The target is a YozE SAM-like domain-containing protein from Vagococcus, possibly one domain of a longer chain: MRNKSFHQFVQTKRNPKATDALATLAEEICQDSQFPRFSTEYNEISRYLEDSVNYVQSMDHFDVLWQQYEENT

The starting binder is an antibody Fv: VH: QVQLVQSGAEVKKPGSSVKVSCKASGGSFRRDLISWVRQAPGQGLEWMGGIFLVLDTINYAQKFQGRVTITADESTSTAYMELSSLRSEDTAVYYCARENIEPGKRFVIIVWGQGTMVTVSS VL: QSVLTQPPSVSGAPGQRVTISCTGGNSNIGAGNSIHWYQQLPGAAPKLLIYGNNKRPSGVPDRFSGSQSGTSASLAITGLQADDEADYYCQSYDIIKVKWFFGGGTQLTVL

Folding the sequences together gives this model.
């Protein structure tokens, strides 16, 4: 079983044709060249998303993606 | 402390409906994924459907599509499952189960209600 | 409806090791969906035993372990005790889609 970063995990969940809020957030994360792509740390990524980007509709959506990441890694 | 308390046992006639409640305490109800699972006597666990308010999502198992309705009342932190057109085969213990999504937690907690016995007697 | 197959029963003597298999397919375990395991004691609600294939919740002793390979998952119990006698269920689920699947269950008998 591989130890993936959150960014690597989100890439496995991409669905560019979907328009729901989670698919939209996942795509934005994958396209964000400034994203902390090696991070496995919730607080680092949470702060980045709150402080450094404008594409997050709700941090609740990030927390759902994070929960799936925790359960699958 | 996270708990789920379900409504009491029910005896129903075929053709009627039953509505089981599941009151959550502890944590944030919006961040609860709540599933309904039933278990007929001597049988395995059977998922019926679930609701997740954060995602504005309700999903039903195909077997129950059209007969089950899952709702939630955020003001009372209570989820409901209503099963219509009851048959004797619907005699089972009905459980609710919750997974609460909390920021930054590193482990999974899934809590089950105590179960609600529904007996459908012809 | 179940896409997860478990043996109906397994048995072992106190102190021994037993395993319970959970066989899925390419659309669930083979696609990387994690497996949870539940213990259901007689007359009780199920209790989460293993999550994410191999992680233990607080309070679950380390003699319970899980693993996954290919399209199968496995629960192992070492140092078998009389109070391990219960039904065990594997579960695949997708929190994002709000979708759960249970295996058929395995009755463990401690001889």
């Amino acid at each position: 079983m591989r130890n993936k970063s959150f960014h690597q995990f989100v890439q496995t969940k991409r669905n560019p044709k979907a328009t729901d809020a989670l698919a939209t957030l996942a795509e934005e994360i994958c396209q964000d060249s400034q994203f902390p792509r090696f991070s496995t740390e919730y607080n680092e990524i949470s702060r980045y998303l709150e402080d450094s980007v404008n594409y997050v509709q709700s941090m609740d959506h990030f927390d759902v993606l994070w929960q799936q990441y925790e359960e699958n890694t | 402390q996270v708990q789920l308390v379900q409504s009491g046992a029910e005896v129903k006639k075929p053709g009627s409906s039953v509505k089981v409640s599941c009151k959550a305490s502890g944590g944030s109800f919006r961040r609860d994924l709540i599933s309904w699972v039933r278990q007929a006597p001597g049988q395995g666990l059977e998922w019926m459907g679930g609701i997740f308010l954060v995602l504005d999502t309700i999903n039903y198992a195909q077997k129950f599509q059209g007969r089950v309705t899952i709702t939630a009342d955020e003001s009372t932190s209570t989820a409901y499952m209503e099963l219509s057109s009851l048959r004797s085969e619907d005699t089972a213990v009905y459980y609710c189960a919750r997974e609460n999504i909390e920021p930054g937690k590193r482990f999974v907690i899934i809590v089950w209600g105590q179960g609600t016995m529904v007996t459908v007697s012809s | 409806q179940s896409v997860l197959t478990q043996p109906p029963s397994v048995s072992g003597a106190p102190g021994q090791r037993v395993t319970i298999s959970c066989t899925g397919g390419n659309s669930n375990i083979g696609a990387g969906n994690s497996i949870h395991w539940y213990q259901q004691l007689p007359g009780a609600a199920p209790k989460l035993l293993i999550y994410g294939n191999n992680k233990r919740p607080s309070g679950v002793p380390d003699r319970f372990s899980g693993s996954q390979s290919g399209t199968s998952a496995s629960l192992a119990i070492t140092g078998l005790q009389a109070d391990d006698e219960a039904d065990y269920y594997c579960q695949s689920y997708d929190i994002i889609k709000v979708k759960w699947f249970f295996g058929g269950g395995t009755q463990l008998t401690v001889l």

The site centers on the target's helical stretch from D60 to N72, flanked by K13, L22, Y42 and T73. Initially, heavy R31 forms salt bridges with target D60 and D63, heavy CDR-H2 covers target D60, L22 and V64, and heavy CDR-H3 runs along the helix. Light CDR-L3 meets target L22, Q67, Q68 and E71. Numbering is sequential along each chain. All structures and binding outcomes are computed, and none has been tested experimentally.

## Variant 1: heavy 102, light 96

Heavy E102Q with light I96L ranks better than the start and is carried forward. Light I96 rested against target L22 and Q68; leucine also reaches K13, V64 and L65 and hydrogen-bonds to Q68 through its backbone. Heavy Q102 brushes target Q67 and removes a negative charge near an acidic helix. Either mutation could contribute.

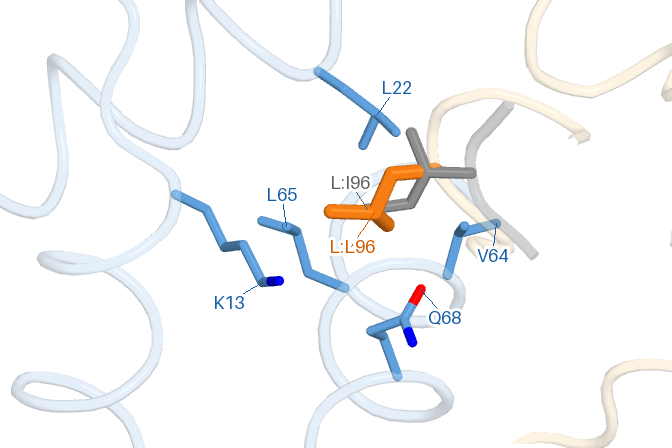
Light I96L beside target K13, L22, V64, L65 and Q68, with the old side chain gray, the new one orange and the target blue. Throughout, dashed lines are the polar contacts of just the one model drawn; some don't hold up in repeat predictions, and the text doesn't count them.

## Variant 2: heavy 54, light 94

Heavy V54A with light D94T ranks far worse, and the antibody cannot be placed reliably. Heavy V54 lay against target D60 with a backbone hydrogen bond to H61, whereas light D94 only grazed target Q68. Shrinking the valine is therefore the likelier cause.

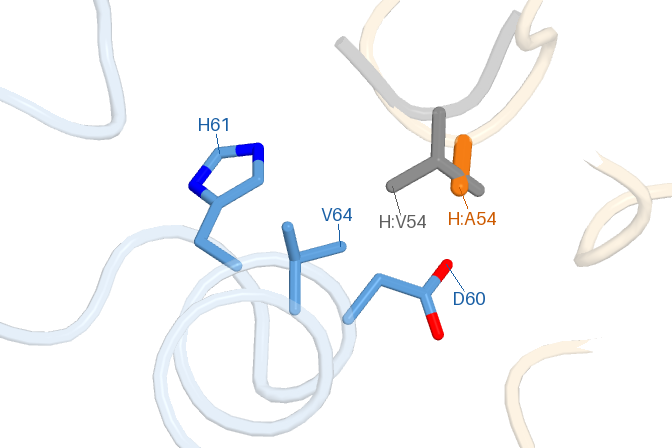
Heavy V54A beside target D60, H61 and V64.

## Variant 3: heavy 55 and 105, light 52

Heavy L55E/K105Y with light G52I ranks far worse, leaving the binding geometry uncertain. Heavy L55 covered target L22 and V64, a hydrophobic patch where a carboxylate is probably costly to bury. Heavy K105 and light G52 made only marginal contact, though bulkier replacements could also interfere.

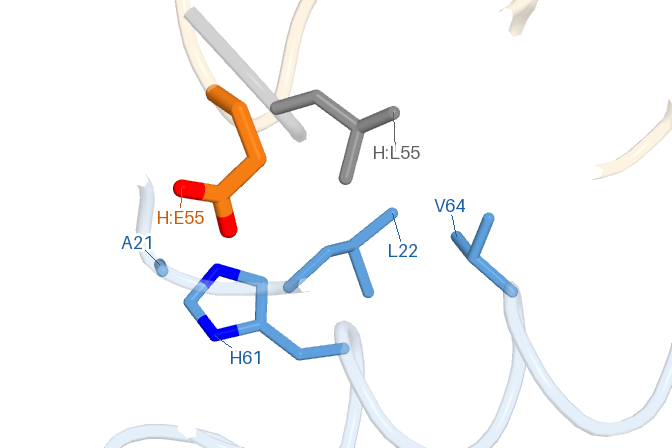
Heavy L55E, laid onto the earlier design's pose, near target A21, L22, H61 and V64.

## Variant 4: heavy 105, light 32 and 96

The ranking is worse with heavy K105T and light G32F/L96Y. Of the hollow that light L96 filled, tyrosine retains only target L22, suggesting that the ring fits poorly. Heavy T105 skims target E70, and light F32 finds no lasting partner.

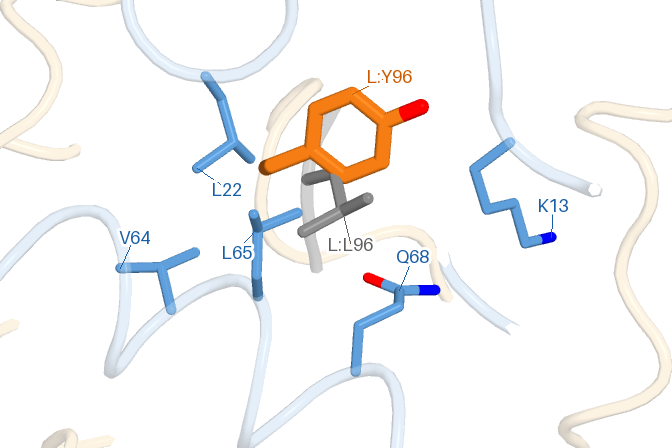
Light L96Y beside target K13, L22, V64, L65 and Q68.

## Variant 5: heavy 105, light 55 and 100

Heavy K105G with light K55Y/W100L ranks far worse and yields no dependable model of the complex. Both lysines lay loosely near target E70, and light W100 had no steady contact, so the contacts explain little. Lost positive charge or disturbed loop support may be responsible.

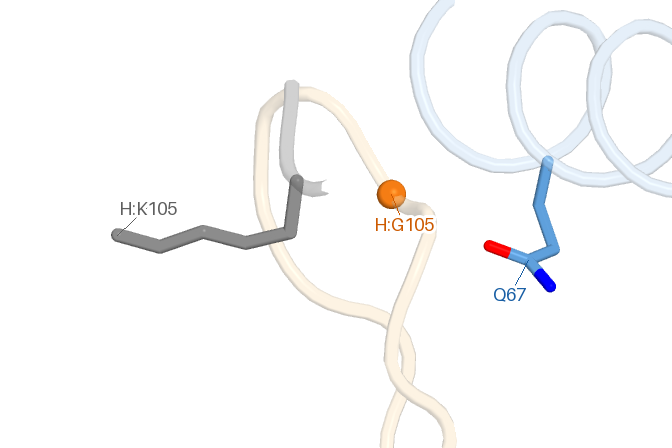
Heavy K105G near target Q67.

## Variant 6: heavy 104 and 107, light 33

Combining heavy G104V/F107L with light N33F ranks worse. The heavy positions lose their faint contacts with target Y42 and Q67, while light F33 merely grazes target K13 and N72. Heavy R106 loses salt bridges to target E41 and E70, which hints at a shift in CDR-H3.

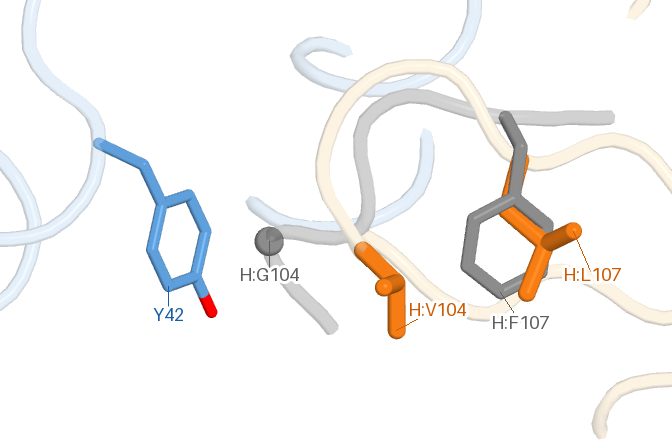
Heavy G104V/F107L near target Y42.

## Variant 7: heavy 31, light 52 and 96

Heavy R31H with light G52A/L96G ranks far worse. Heavy H31 keeps a hydrogen bond to target D60 in place of salt bridges to D60 and D63, and light G96 largely vacates the leucine's hollow. These losses apparently outweigh the new contact between light A52 and target E71.

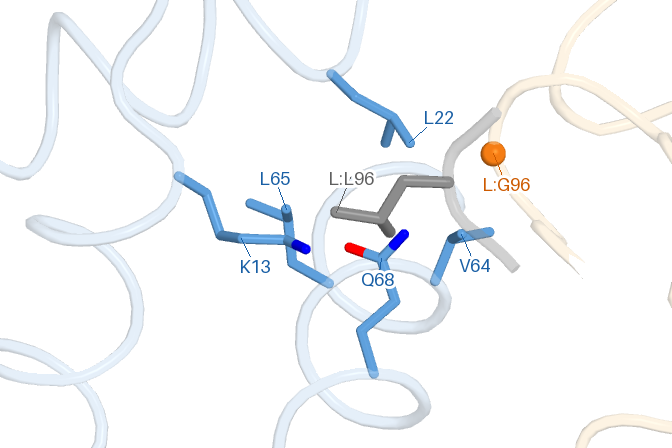
Light L96G beside target K13, L22, V64, L65 and Q68.

## Variant 8: heavy 107

Heavy F107I alone ranks better and joins the best design so far. Phenylalanine only brushed target Q67; now the backbones of heavy I107 and Q102 both hydrogen-bond to it, and heavy I101 reaches target V64. The isoleucine probably acts indirectly, by reshaping the loop. Heavy R106 again loses its salt bridges, so they appear dispensable.

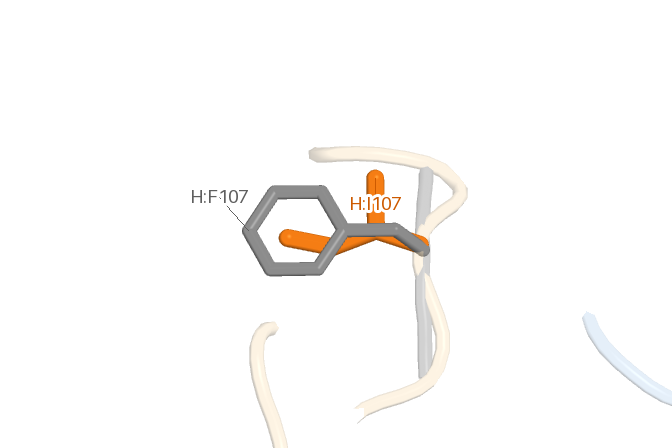
Heavy F107I, with no target residue close enough to draw.

## Variant 9: heavy 101, 103 and 106

Heavy I101L/P103G/R106K ranks better, and all three mutations are kept. Heavy L101 preserves contact with target D63, V64 and Q67, while heavy G103 loosens the proline's hold on target Y42, D63 and W66. Heavy K106 lies against target E70, replacing a backbone hydrogen bond. The contacts do not clearly explain the gain.

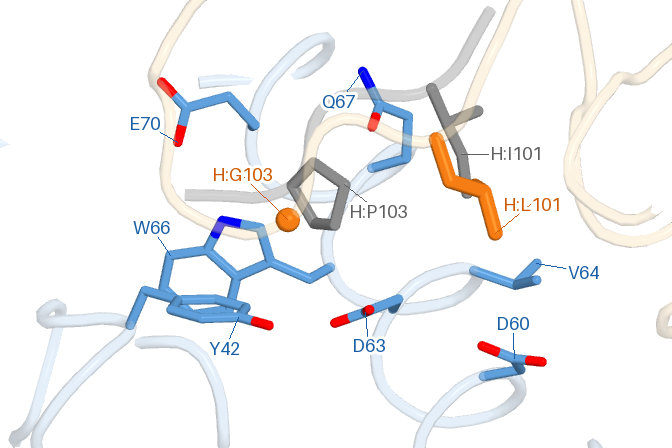
Heavy I101L/P103G among target Y42, D60, D63, V64, W66, Q67 and E70.

## Variant 10: heavy 101, 103 and 104

A far worse ranking follows heavy L101Y/G103P/G104R. Heavy Y101 gains target W66 and a hydrogen bond to E70 but leaves V64, while heavy P103 and R104 settle against target Y42. Heavy Q102 loses its bond to target Q67, and heavy V108 its contact with E71, suggesting that the added bulk displaces the loop.

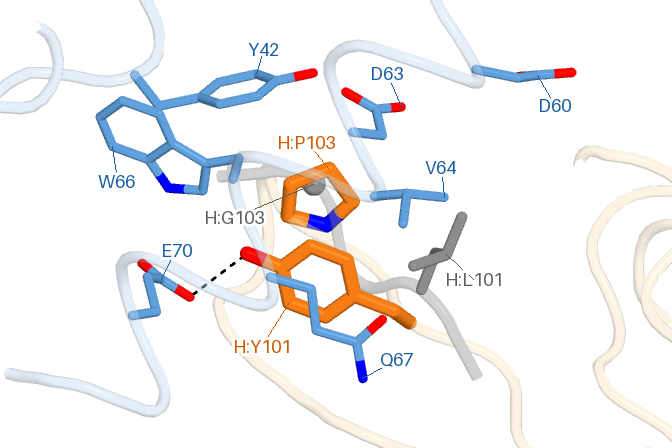
Heavy L101Y/G103P among target Y42, D60, D63, V64, W66, Q67 and E70.

## Variant 11: heavy 31 and 103, light 95

Heavy R31K/G103H with light I95N ranks far worse, with no trustworthy placement on the target. Lysine keeps the charge of heavy R31 but may not span target D60 and D63. Light I95 lay across target Q67 and Q68, which asparagine may cover less well, and histidine could crowd the CDR-H3 tip.

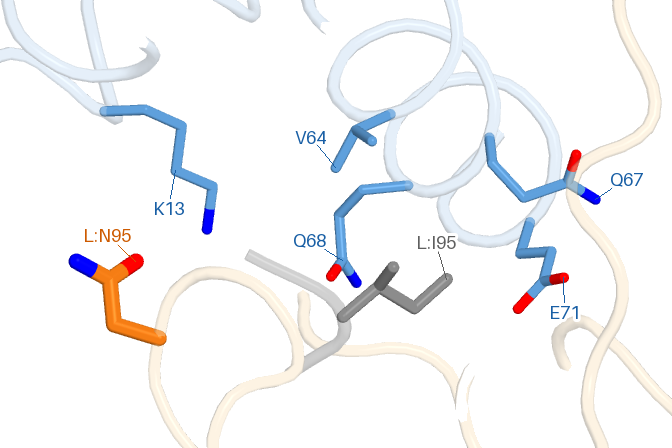
Light I95N, laid onto the earlier design's pose, near target K13, V64, Q67, Q68 and E71.

## Variant 12: heavy 55, light 54 and 93

Heavy L55I with light N54D/Y93E ranks better and becomes the best design so far. Heavy I55 still covers target L22 and V64, and light 54 remains out of contact. Light E93 gives up the tyrosine's packing and hydrogen bonds and brings a like charge near target E71. Possibly compensating, light I95 gains target E71 and heavy E99 hydrogen-bonds to target Q67.

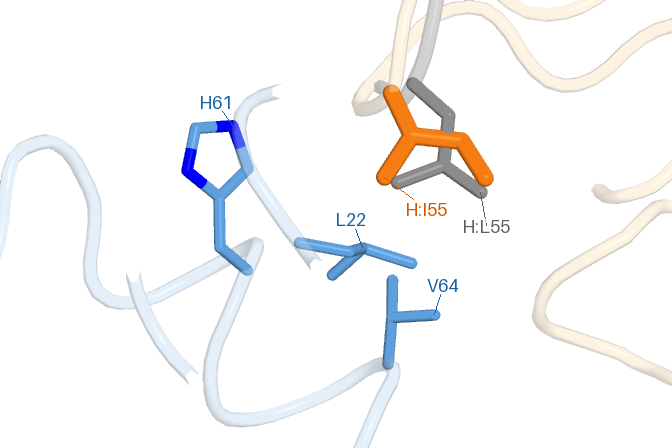
Heavy L55I beside target L22, H61 and V64.

## Variant 13: heavy 104 and 106, light 32

Heavy G104R/K106G with light G32F ranks worse. Heavy R104 leans on target Y42, and light F32 reaches target K4, F9 and T12. Heavy G106 trades the lysine's contact with target E70 for a backbone bond to Q67. The new peripheral contacts may not repay that loss or the replacement of flexible glycines.

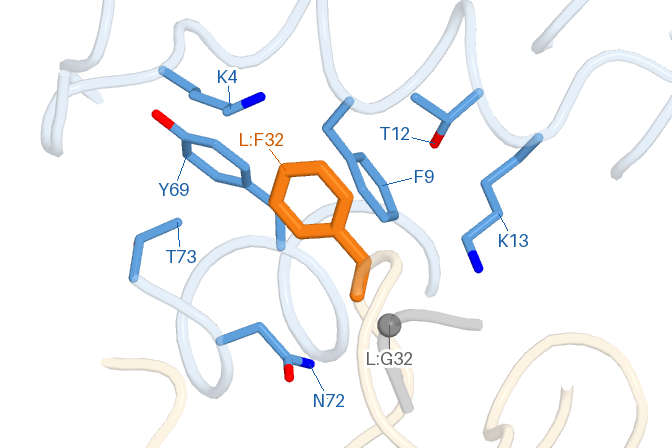
Light G32F near target K4, F9, T12, K13, Y69, N72 and T73.

## Variant 14: heavy 54

On its own, heavy V54P ranks far worse. Proline loses the valine's close fit against target D60 and the backbone hydrogen bond to H61, and neighboring heavy I55 leaves target V64. Together with the alanine variant, this suggests that valine's size and backbone geometry help seat CDR-H2.

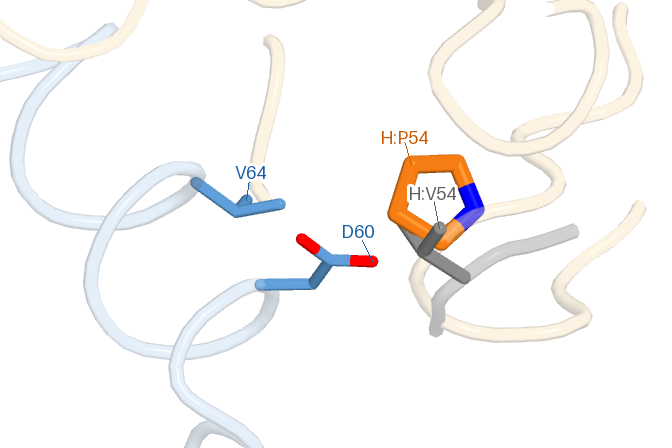
Heavy V54P beside target D60 and V64.

## Variant 15: heavy 31 and 99

Heavy R31L/E99K ranks far worse. Heavy K99 turns a like-charge encounter with target E71 into a salt bridge, though the glutamate's bond to Q67 goes. Heavy L31 touches target D60 but cannot pair with either aspartate's charge, which is plausibly the greater cost.

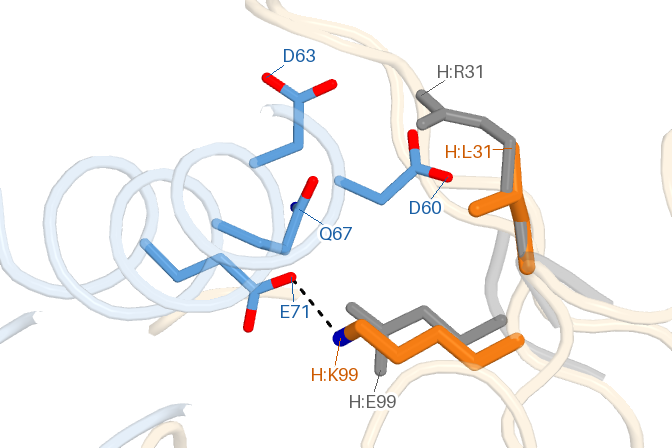
Heavy R31L/E99K beside target D60, D63, Q67 and E71.

## Variant 16: heavy 31 and 100, light 96

With heavy R31N/N100H and light L96T, the design ranks far worse. Heavy N31 only skims target D60, and the small, polar light T96 retains just target L22. Heavy 100 stays marginal to target Q67. The salt bridges and the hydrophobic packing weaken together, so their effects cannot be separated.

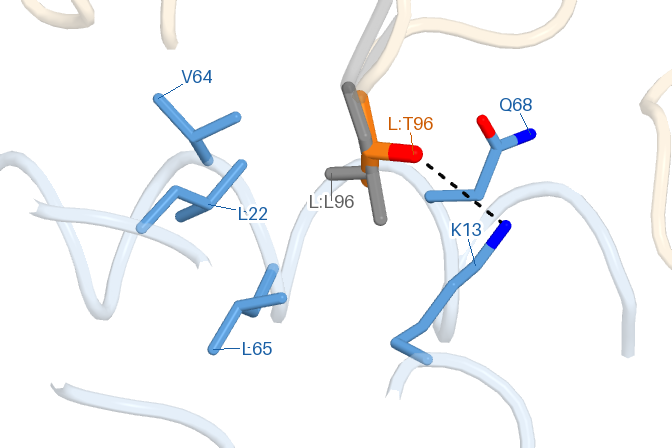
Light L96T beside target K13, L22, V64, L65 and Q68.

## The resulting design

Variant 12 is the best overall. It ranks far better than the start, has a confidently predicted interface, and carries heavy L55I/I101L/E102Q/P103G/R106K/F107I and light N54D/Y93E/I96L.

Its sequence is: VH: QVQLVQSGAEVKKPGSSVKVSCKASGGSFRRDLISWVRQAPGQGLEWMGGIFLVIDTINYAQKFQGRVTITADESTSTAYMELSSLRSEDTAVYYCARENLQGGKKIVIIVWGQGTMVTVSS VL: QSVLTQPPSVSGAPGQRVTISCTGGNSNIGAGNSIHWYQQLPGAAPKLLIYGNDKRPSGVPDRFSGSQSGTSASLAITGLQADDEADYYCQSEDILKVKWFFGGGTQLTVL

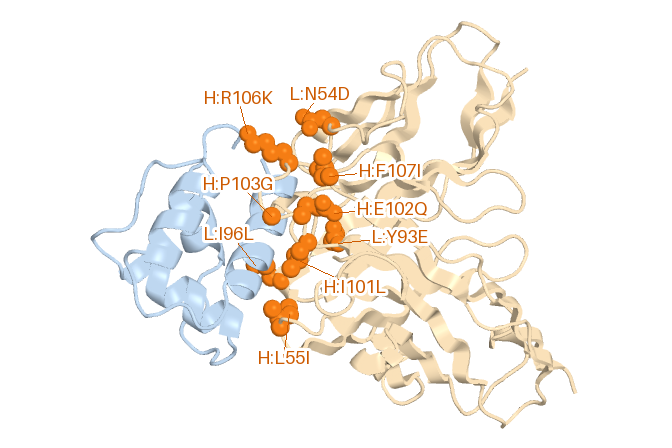
The final complex, target pale blue and binder pale orange, with side chains that differ from the start as orange spheres.

The predictions favor arginine at heavy 31 against target D60 and D63, and valine at heavy 54 beside D60 and H61. They favor branched aliphatic side chains around target L22 and V64: isoleucine or leucine at heavy 55, and leucine at heavy 101 and light 96, with heavy F52 alongside. Light I95 covers target Q67, Q68 and E71, while isoleucine at heavy 107 appears to help CDR-H3 meet Q67.

The modeled outcomes argue against replacing heavy R31 or V54, placing charge at heavy 55, putting small or aromatic residues at light 96, and enlarging heavy G104. Extra peripheral contacts or an added salt bridge do not make up for a weakened core. Only heavy F107I and V54P were tested alone, so the other preferences remain inferences from combined mutations.